# Refining a minibinder against a DUF488 domain-containing protein

The target is a DUF488 domain-containing protein. The site considered here spans helix, strand and loop segments, and mixes hydrophobic side chains with charged ones.

Target sequence: MFLDKKEMRDMLKIKRIYDPVEKDDGIRILVDRLWPRGVRKDKVDVWLKDIAPSDELRTWFNHDPNKWEEFKKKYFEELSKNPKLDILLQLIKKGENVTLLYTSKSPYNNAVALKEFLDKIFKAS

The binder is a 66-residue miniprotein with two helices, and it starts as: NEDEEEEEEEEDEKQIRRFFLIVLFRRLAQEIKVALIENGIGISDDEFFLIARKIQFFVIDKLEAQ

All structures and binding changes here are computed predictions, not laboratory measurements. Each trial makes one or more substitutions in the incumbent, the best design so far, and is compared with it.

## Trial 1: F49->I and F57->Y

With F49->I and F57->Y in binder helix 2, predicted binding is weaker. One substitution removes an aromatic ring and the other adds a hydroxyl. Neither the starting design nor the variant is placed reliably on the target, so contacts cannot explain the decline.

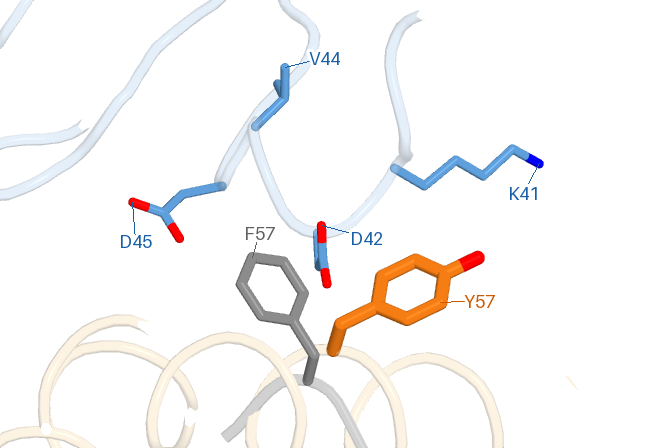
Binder F57->Y near target K41, D42, V44 and D45, with the old side chain gray, the new one orange and target residues blue. Here and below, any dashes link polar atoms that lie close in one sampled model; the text goes by what most predictions agree on, which may be fewer bonds.

## Trial 2: I16->V and Q56->N

I16->V in binder helix 1 and Q56->N in helix 2 come out behind in the prediction. Each shortens a side chain by one carbon while keeping its character. The binder's placement remains too uncertain to suggest a cause.

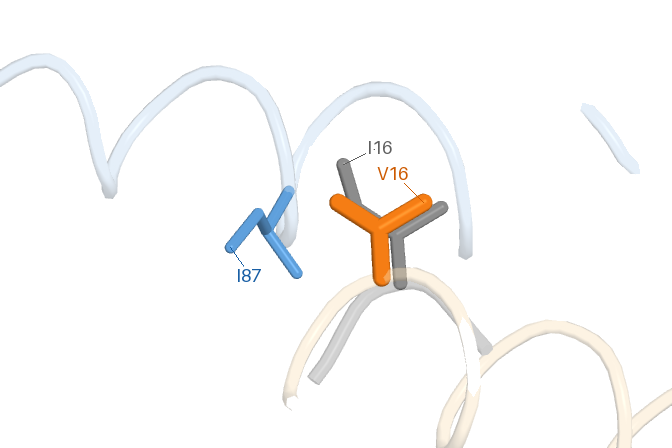
Binder I16->V beside target I87.

## Trial 3: D12->N, I22->D and F49->Q

Together, D12->N, I22->D and F49->Q are predicted to destabilize the complex. Binder helix 1 loses an acid at one position and gains one in place of a hydrophobic residue, while helix 2 exchanges a ring for an amide. The loss of nonpolar surface may matter, but there is no dependable geometry to check.

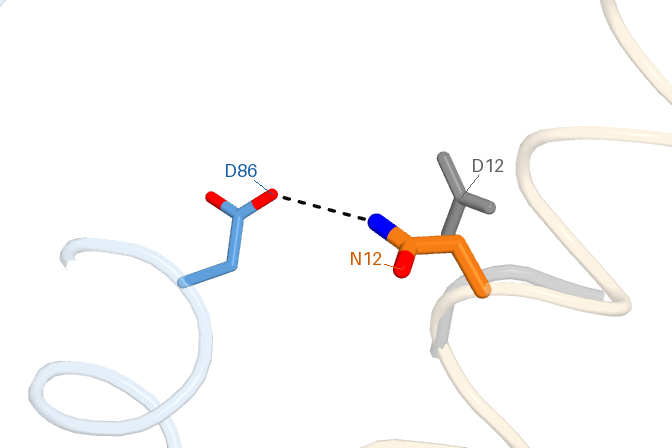
Binder D12->N near target D86, with the old binder superimposed on the new pose.

## Trial 4: F49->W, R53->Y and Q56->H

Introducing F49->W, R53->Y and Q56->H reduces predicted binding. These substitutions line one face of binder helix 2 with rings and remove a positive charge. The docking is again uncertain, leaving their separate effects unknown.

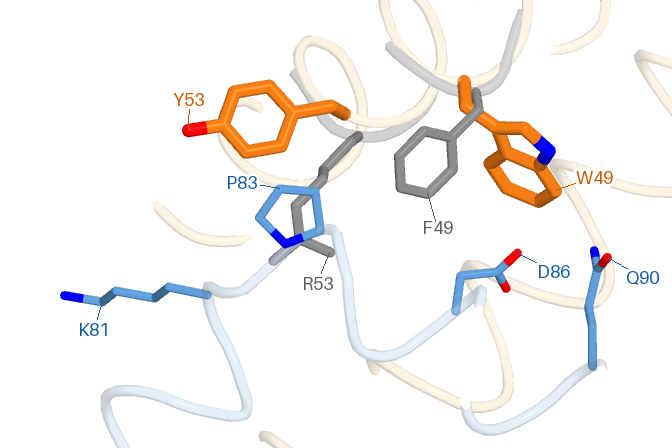
Binder R53->Y and F49->W near target K81, P83, D86 and Q90, with the old binder superimposed on the new pose.

## Trial 5: R26->Y and D45->E

The binder carrying R26->Y and D45->E falls behind in the prediction. Helix 1 trades a positive side chain for an aromatic one, and an acid on helix 2 lengthens. No trustworthy contacts account for the result, and the starting design remains the incumbent.

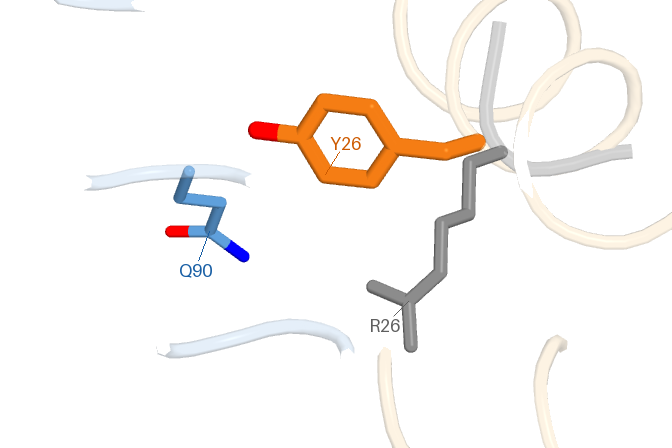
Binder R26->Y near target Q90, with the old binder superimposed on the new pose.

## Trial 6: F19->I

F19->I, in binder helix 1, makes predicted binding far stronger. The previously unplaced binder now adopts a well-defined position, with I19 resting against target V46, I87 and L91.

This aliphatic patch plausibly accommodates a compact, branched side chain better than a broad phenyl ring, letting the helix settle against the target. The mechanism is an inference, but the gain belongs to this substitution alone. The variant becomes the incumbent.

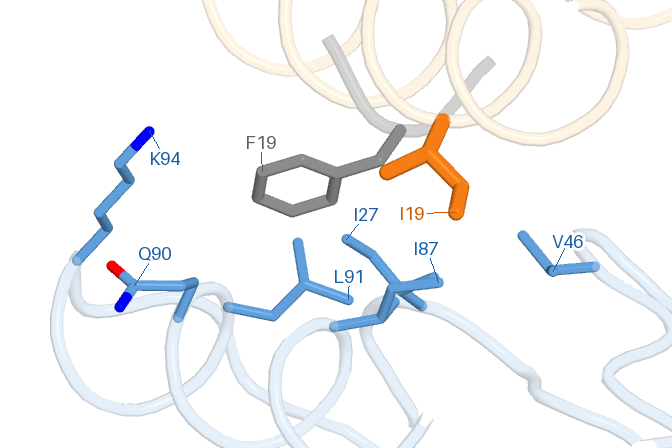
Binder F19->I among target I27, V46, I87, Q90, L91 and K94.

## Trial 7: I16->F

I16->F leaves predicted binding essentially unchanged. On binder helix 1, I16 has no consistent partner, whereas the larger phenylalanine reaches target I87. An added hydrophobic contact evidently need not bring a gain, and the substitution is not kept.

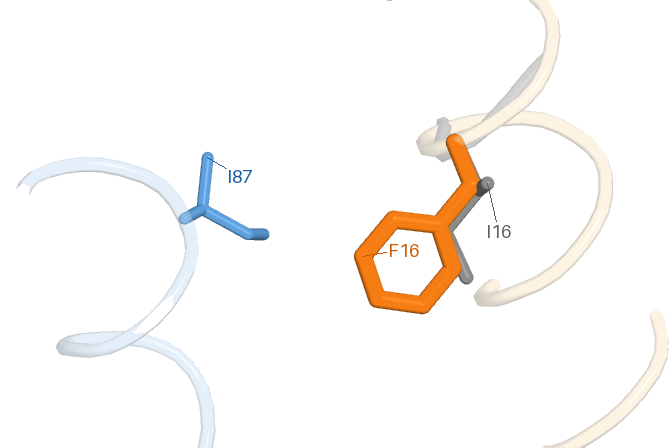
Binder I16->F beside target I87.

## Trial 8: I22->V, V23->E and R26->K

The helix 1 substitutions I22->V, V23->E and R26->K come out about level with the incumbent in the prediction. Binder V22 preserves the isoleucine's contacts with target I27 and D45. Binder K26 touches target G26 as the arginine does, and adds a hydrogen bond to its backbone, contact with target I27 and a salt bridge to target D45.

Binder V23 lies against target E96. Its replacement, E23, touches target L91 and pairs with target K94, but also puts negative charge near E96, which loses its salt bridge to binder R27. Gains and losses may cancel, and the incumbent stands.

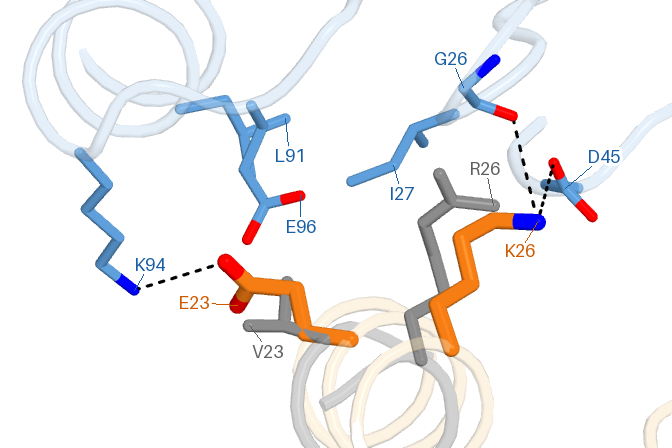
Binder R26->K and V23->E with target G26, I27, D45, L91, K94 and E96.

## Trial 9: D45->E

D45->E in binder helix 2 makes no appreciable difference to predicted binding. The aspartate lies against target K23 and forms a salt bridge with it, while the longer glutamate only grazes it. This particular pairing therefore seems to contribute little. The aspartate stays.

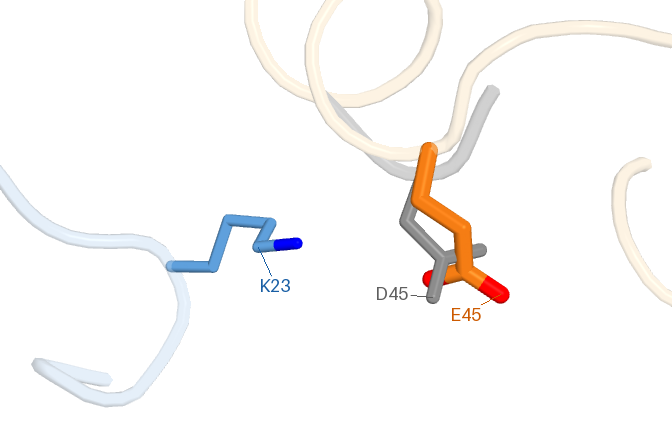
Binder D45->E beside target K23.

## Trial 10: Q15->Y and F57->L

Combining Q15->Y with F57->L weakens predicted binding. On helix 1, binder Q15 hydrogen-bonds to target K84 and the backbone of target W47. Tyrosine keeps the backbone bond and exchanges the other for packing against target V46, L48, K84 and I87.

On helix 2, binder F57 covers target D42, V44 and D45, but leucine reaches only D42. Binder I19 also loses contact with target V46 and I87. The lost packing may outweigh what tyrosine adds, although this trial cannot separate the substitutions. Neither is retained.

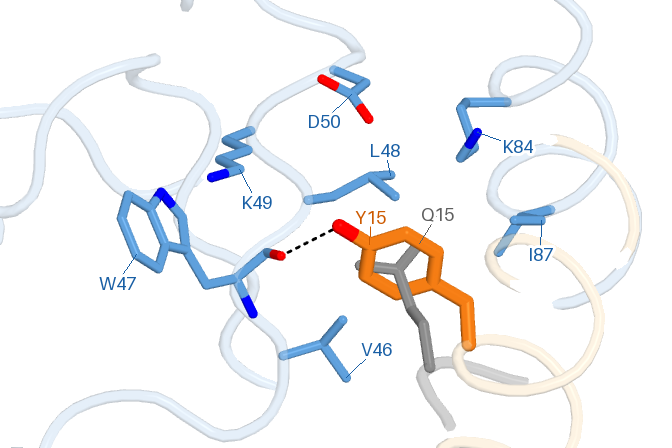
Binder Q15->Y with target V46, W47, L48, K49, D50, K84 and I87.

## Trial 11: Q15->Y and I41->V

When Q15->Y is paired with I41->V, predicted binding is about the same as the incumbent's. Binder Y15 makes the contacts just described, and position 41, in the binder's loop, has no lasting target contact with either side chain.

Elsewhere, binder R26 exchanges packing against target G26 for a salt bridge to target D45, binder I19 loses target I87, and binder E11 approaches the similarly charged target D50. The incumbent stays, but the comparison points to F57->L as the likelier liability in trial 10.

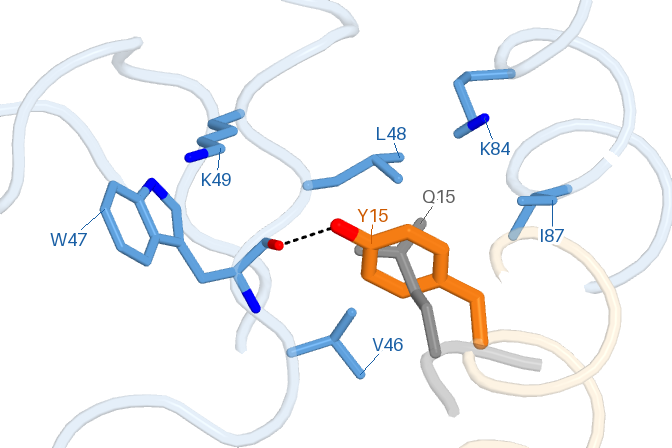
Binder Q15->Y with target V46, W47, L48, K49, K84 and I87.

## Trial 12: Q15->H, I22->P and R53->E

Q15->H, I22->P and R53->E are predicted to destabilize the complex severely. The variant has no reliable placement and is discarded, so only the incumbent's contacts offer clues.

There, binder R53 touches target V21, hydrogen-bonds to the backbone of target D42 and forms a salt bridge with target D45, despite lying near target R28. Glutamate would probably repel that aspartate. Proline could distort helix 1 where binder I22 meets target I27 and D45, and histidine may not reproduce the hydrogen bonds of binder Q15. Any of these could contribute.

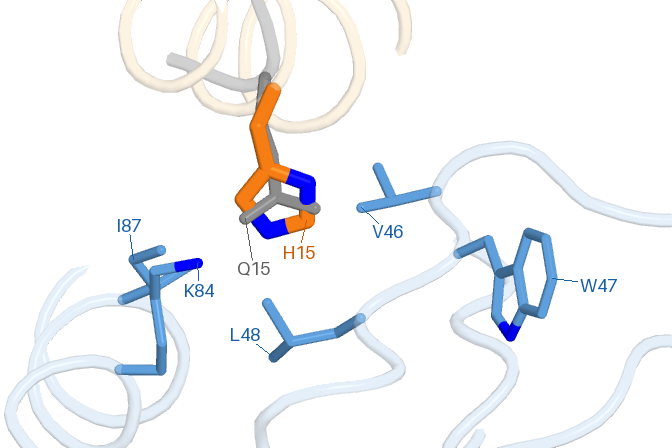
Binder Q15->H near target V46, W47, L48, K84 and I87, with the variant superimposed on the earlier pose.

## Trial 13: I16->F and F49->H

With I16->F and F49->H, predicted binding is reduced. Binder F16 again reaches target I87. On helix 2, binder F49 spans target loop residues V21, E22 and K23, whereas the smaller, more polar histidine meets only K23.

Since I16->F alone is neutral in this same incumbent, the probable cause is F49->H and its poorer coverage of the loop. Both substitutions are dropped.

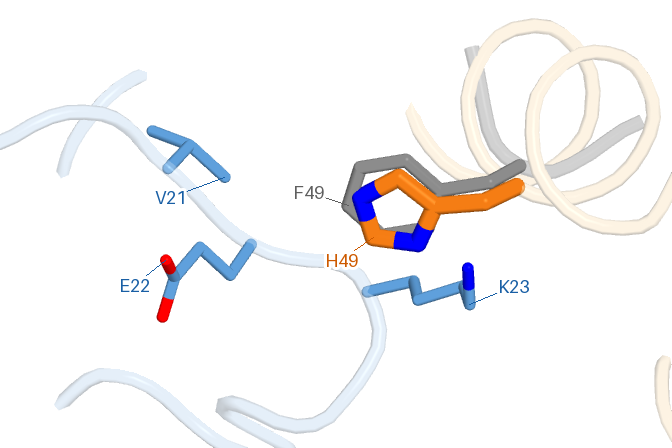
Binder F49->H beside target V21, E22 and K23.

## Trial 14: D12->V, Q15->Y and L21->Y

D12->V, Q15->Y and L21->Y, all in binder helix 1, improve predicted binding. Position 12 gives up a salt bridge to target K84 for nonpolar contact with K84 and I87. Binder Y15 again replaces the glutamine's bond to K84 with packing against target V46, L48, K84 and I87, keeping the W47 backbone bond. Binder position 21 has no persistent target contact before or after.

Target I87 now meets binder I16 instead of I19. Binder R26 trades packing against target G26 for a salt bridge to target D45, and binder D45 largely withdraws from target K23.

Valine and tyrosine, about one helical turn apart, may jointly cover target I87 and the hydrocarbon stem of K84. An indirect effect of L21->Y cannot be excluded, however. All three substitutions enter the new incumbent.

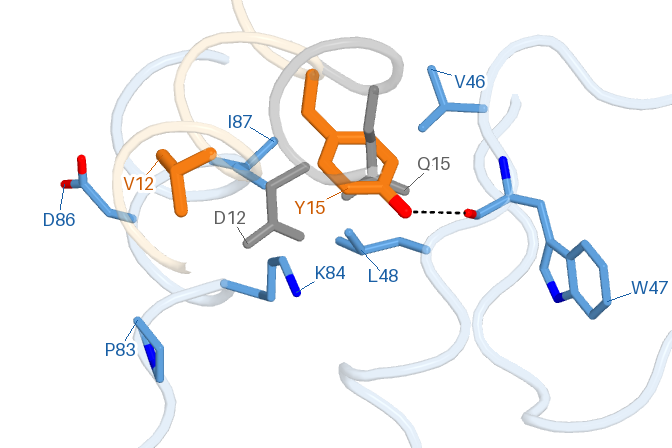
Binder Q15->Y and D12->V with target V46, W47, L48, P83, K84, D86 and I87.

## Trial 15: D45->A, F49->H and R53->Q

The helix 2 variant with D45->A, F49->H and R53->Q comes out far behind in the prediction. It cannot be docked with confidence and is set aside.

Binder D45 only brushes target K23, so its removal seems the least likely cause. More plausibly, histidine weakens the packing of binder position 49 against target V21, E22 and K23, while neutral glutamine cannot replace the salt bridge from binder R53 to target D45.

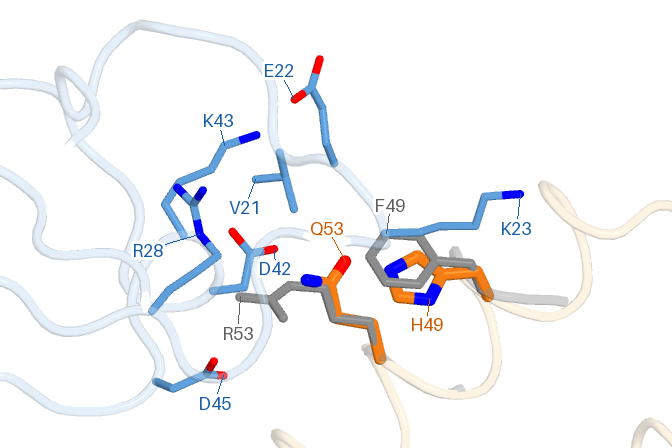
Binder R53->Q and F49->H near target V21, E22, K23, R28, D42, K43 and D45, with the variant superimposed on the earlier pose.

## Trial 16: V23->L and L24->E

V23->L and L24->E, neighbors in binder helix 1, are predicted to stabilize the complex. Binder V23 touches only target E96, while the longer leucine also reaches the hydrophobic target I27. Neither side chain at binder position 24 engages the target consistently.

The extended packing is the more direct explanation, though glutamate could help through the binder's own fold or charge. Both substitutions are carried forward.

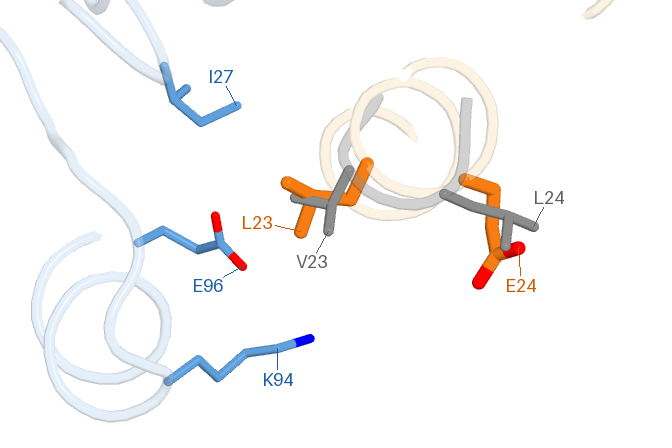
Binder V23->L and L24->E with target I27, K94 and E96.

## Trial 17: L23->V, Q56->E and F57->H

After L23->V, Q56->E and F57->H, predicted binding is much weaker. Valine at binder position 23 keeps target E96 but loses I27. Binder Q56 hydrogen-bonds to target D45, whereas glutamate sets a negative charge beside it. Binder H57 retains contact with target D42 and hydrogen-bonds to target D45, but lacks the phenylalanine's packing against V44 and D45. Binder K54 also comes near the positive target R40.

Charge repulsion and lost packing probably combine, in unknown proportions. The incumbent is retained.

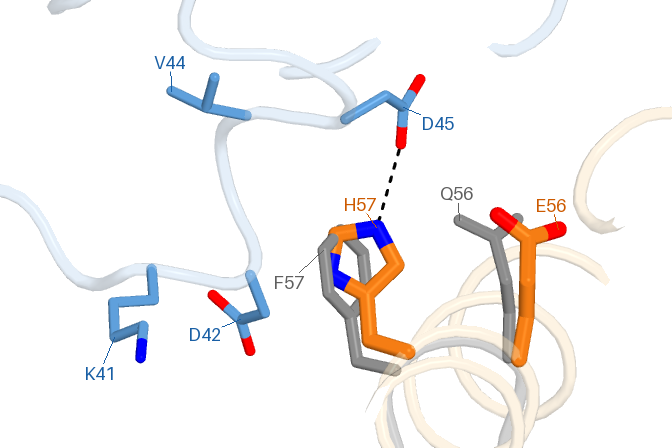
Binder F57->H and Q56->E with target K41, D42, V44 and D45.

## Trial 18: D45->R and R53->E

The charge reversals D45->R and R53->E in binder helix 2 sharply reduce predicted binding. The variant has no well-defined position and is not kept.

In the incumbent's geometry, arginine would replace an acid that skims the positive target K23. Glutamate would remove the bond from binder R53 to the target D42 backbone and turn attraction to target D45 into repulsion. The pattern matches trials 12 and 15, although R53 is never substituted alone.

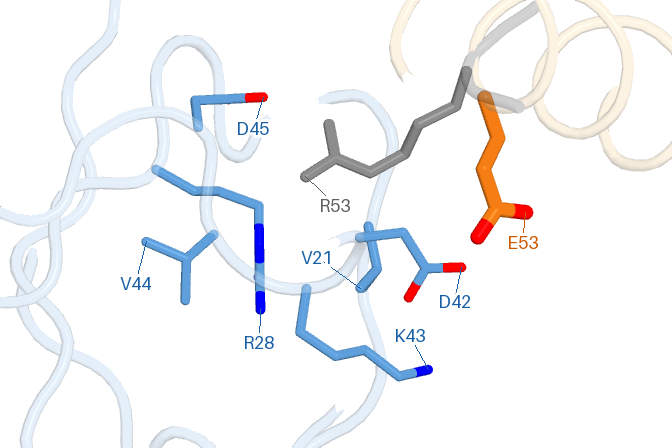
Binder R53->E near target V21, R28, D42, K43, V44 and D45, with the variant superimposed on the earlier pose.

## The resulting design and the target's preferences

The best design is the incumbent from trial 16, which carries D12->V, Q15->Y, F19->I, L21->Y, V23->L and L24->E. Its interface is confidently modelled, and its predicted binding is far stronger than the starting design's.

Final sequence: NEDEEEEEEEEVEKYIRRIFYILEFRRLAQEIKVALIENGIGISDDEFFLIARKIQFFVIDKLEAQ

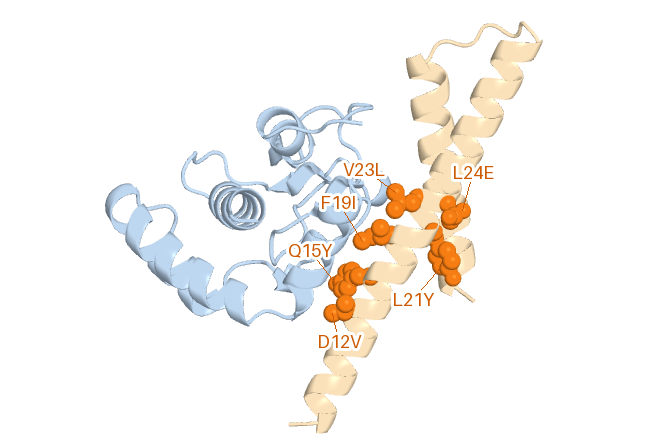
The whole final complex, with the target pale blue, the binder pale orange and side chains that differ from the start as orange spheres.

On binder helix 1, the predictions favor a hydrophobic stripe facing target I27, V46, L48, I87 and L91. The clearest preference is for isoleucine over phenylalanine at binder position 19. A small nonpolar V12, a Y15 that both packs and hydrogen-bonds, and an L23 long enough to reach target I27 extend the stripe, though each is favored only as part of a combination. Binder E8 and E11 add salt bridges to target K84 at its edge.

On helix 2, the predictions favor keeping phenylalanine at binder positions 49 and 57, against the target loops around V21 and V44. They also favor positive charge and hydrogen-bond donors around target D45, supplied by binder R53 and Q56, with R18 and R26 joining from helix 1. The changes to avoid, judging mostly from combined substitutions, are acids at binder positions 53 and 56, smaller or more polar side chains at 49 and 57, and proline within helix 1.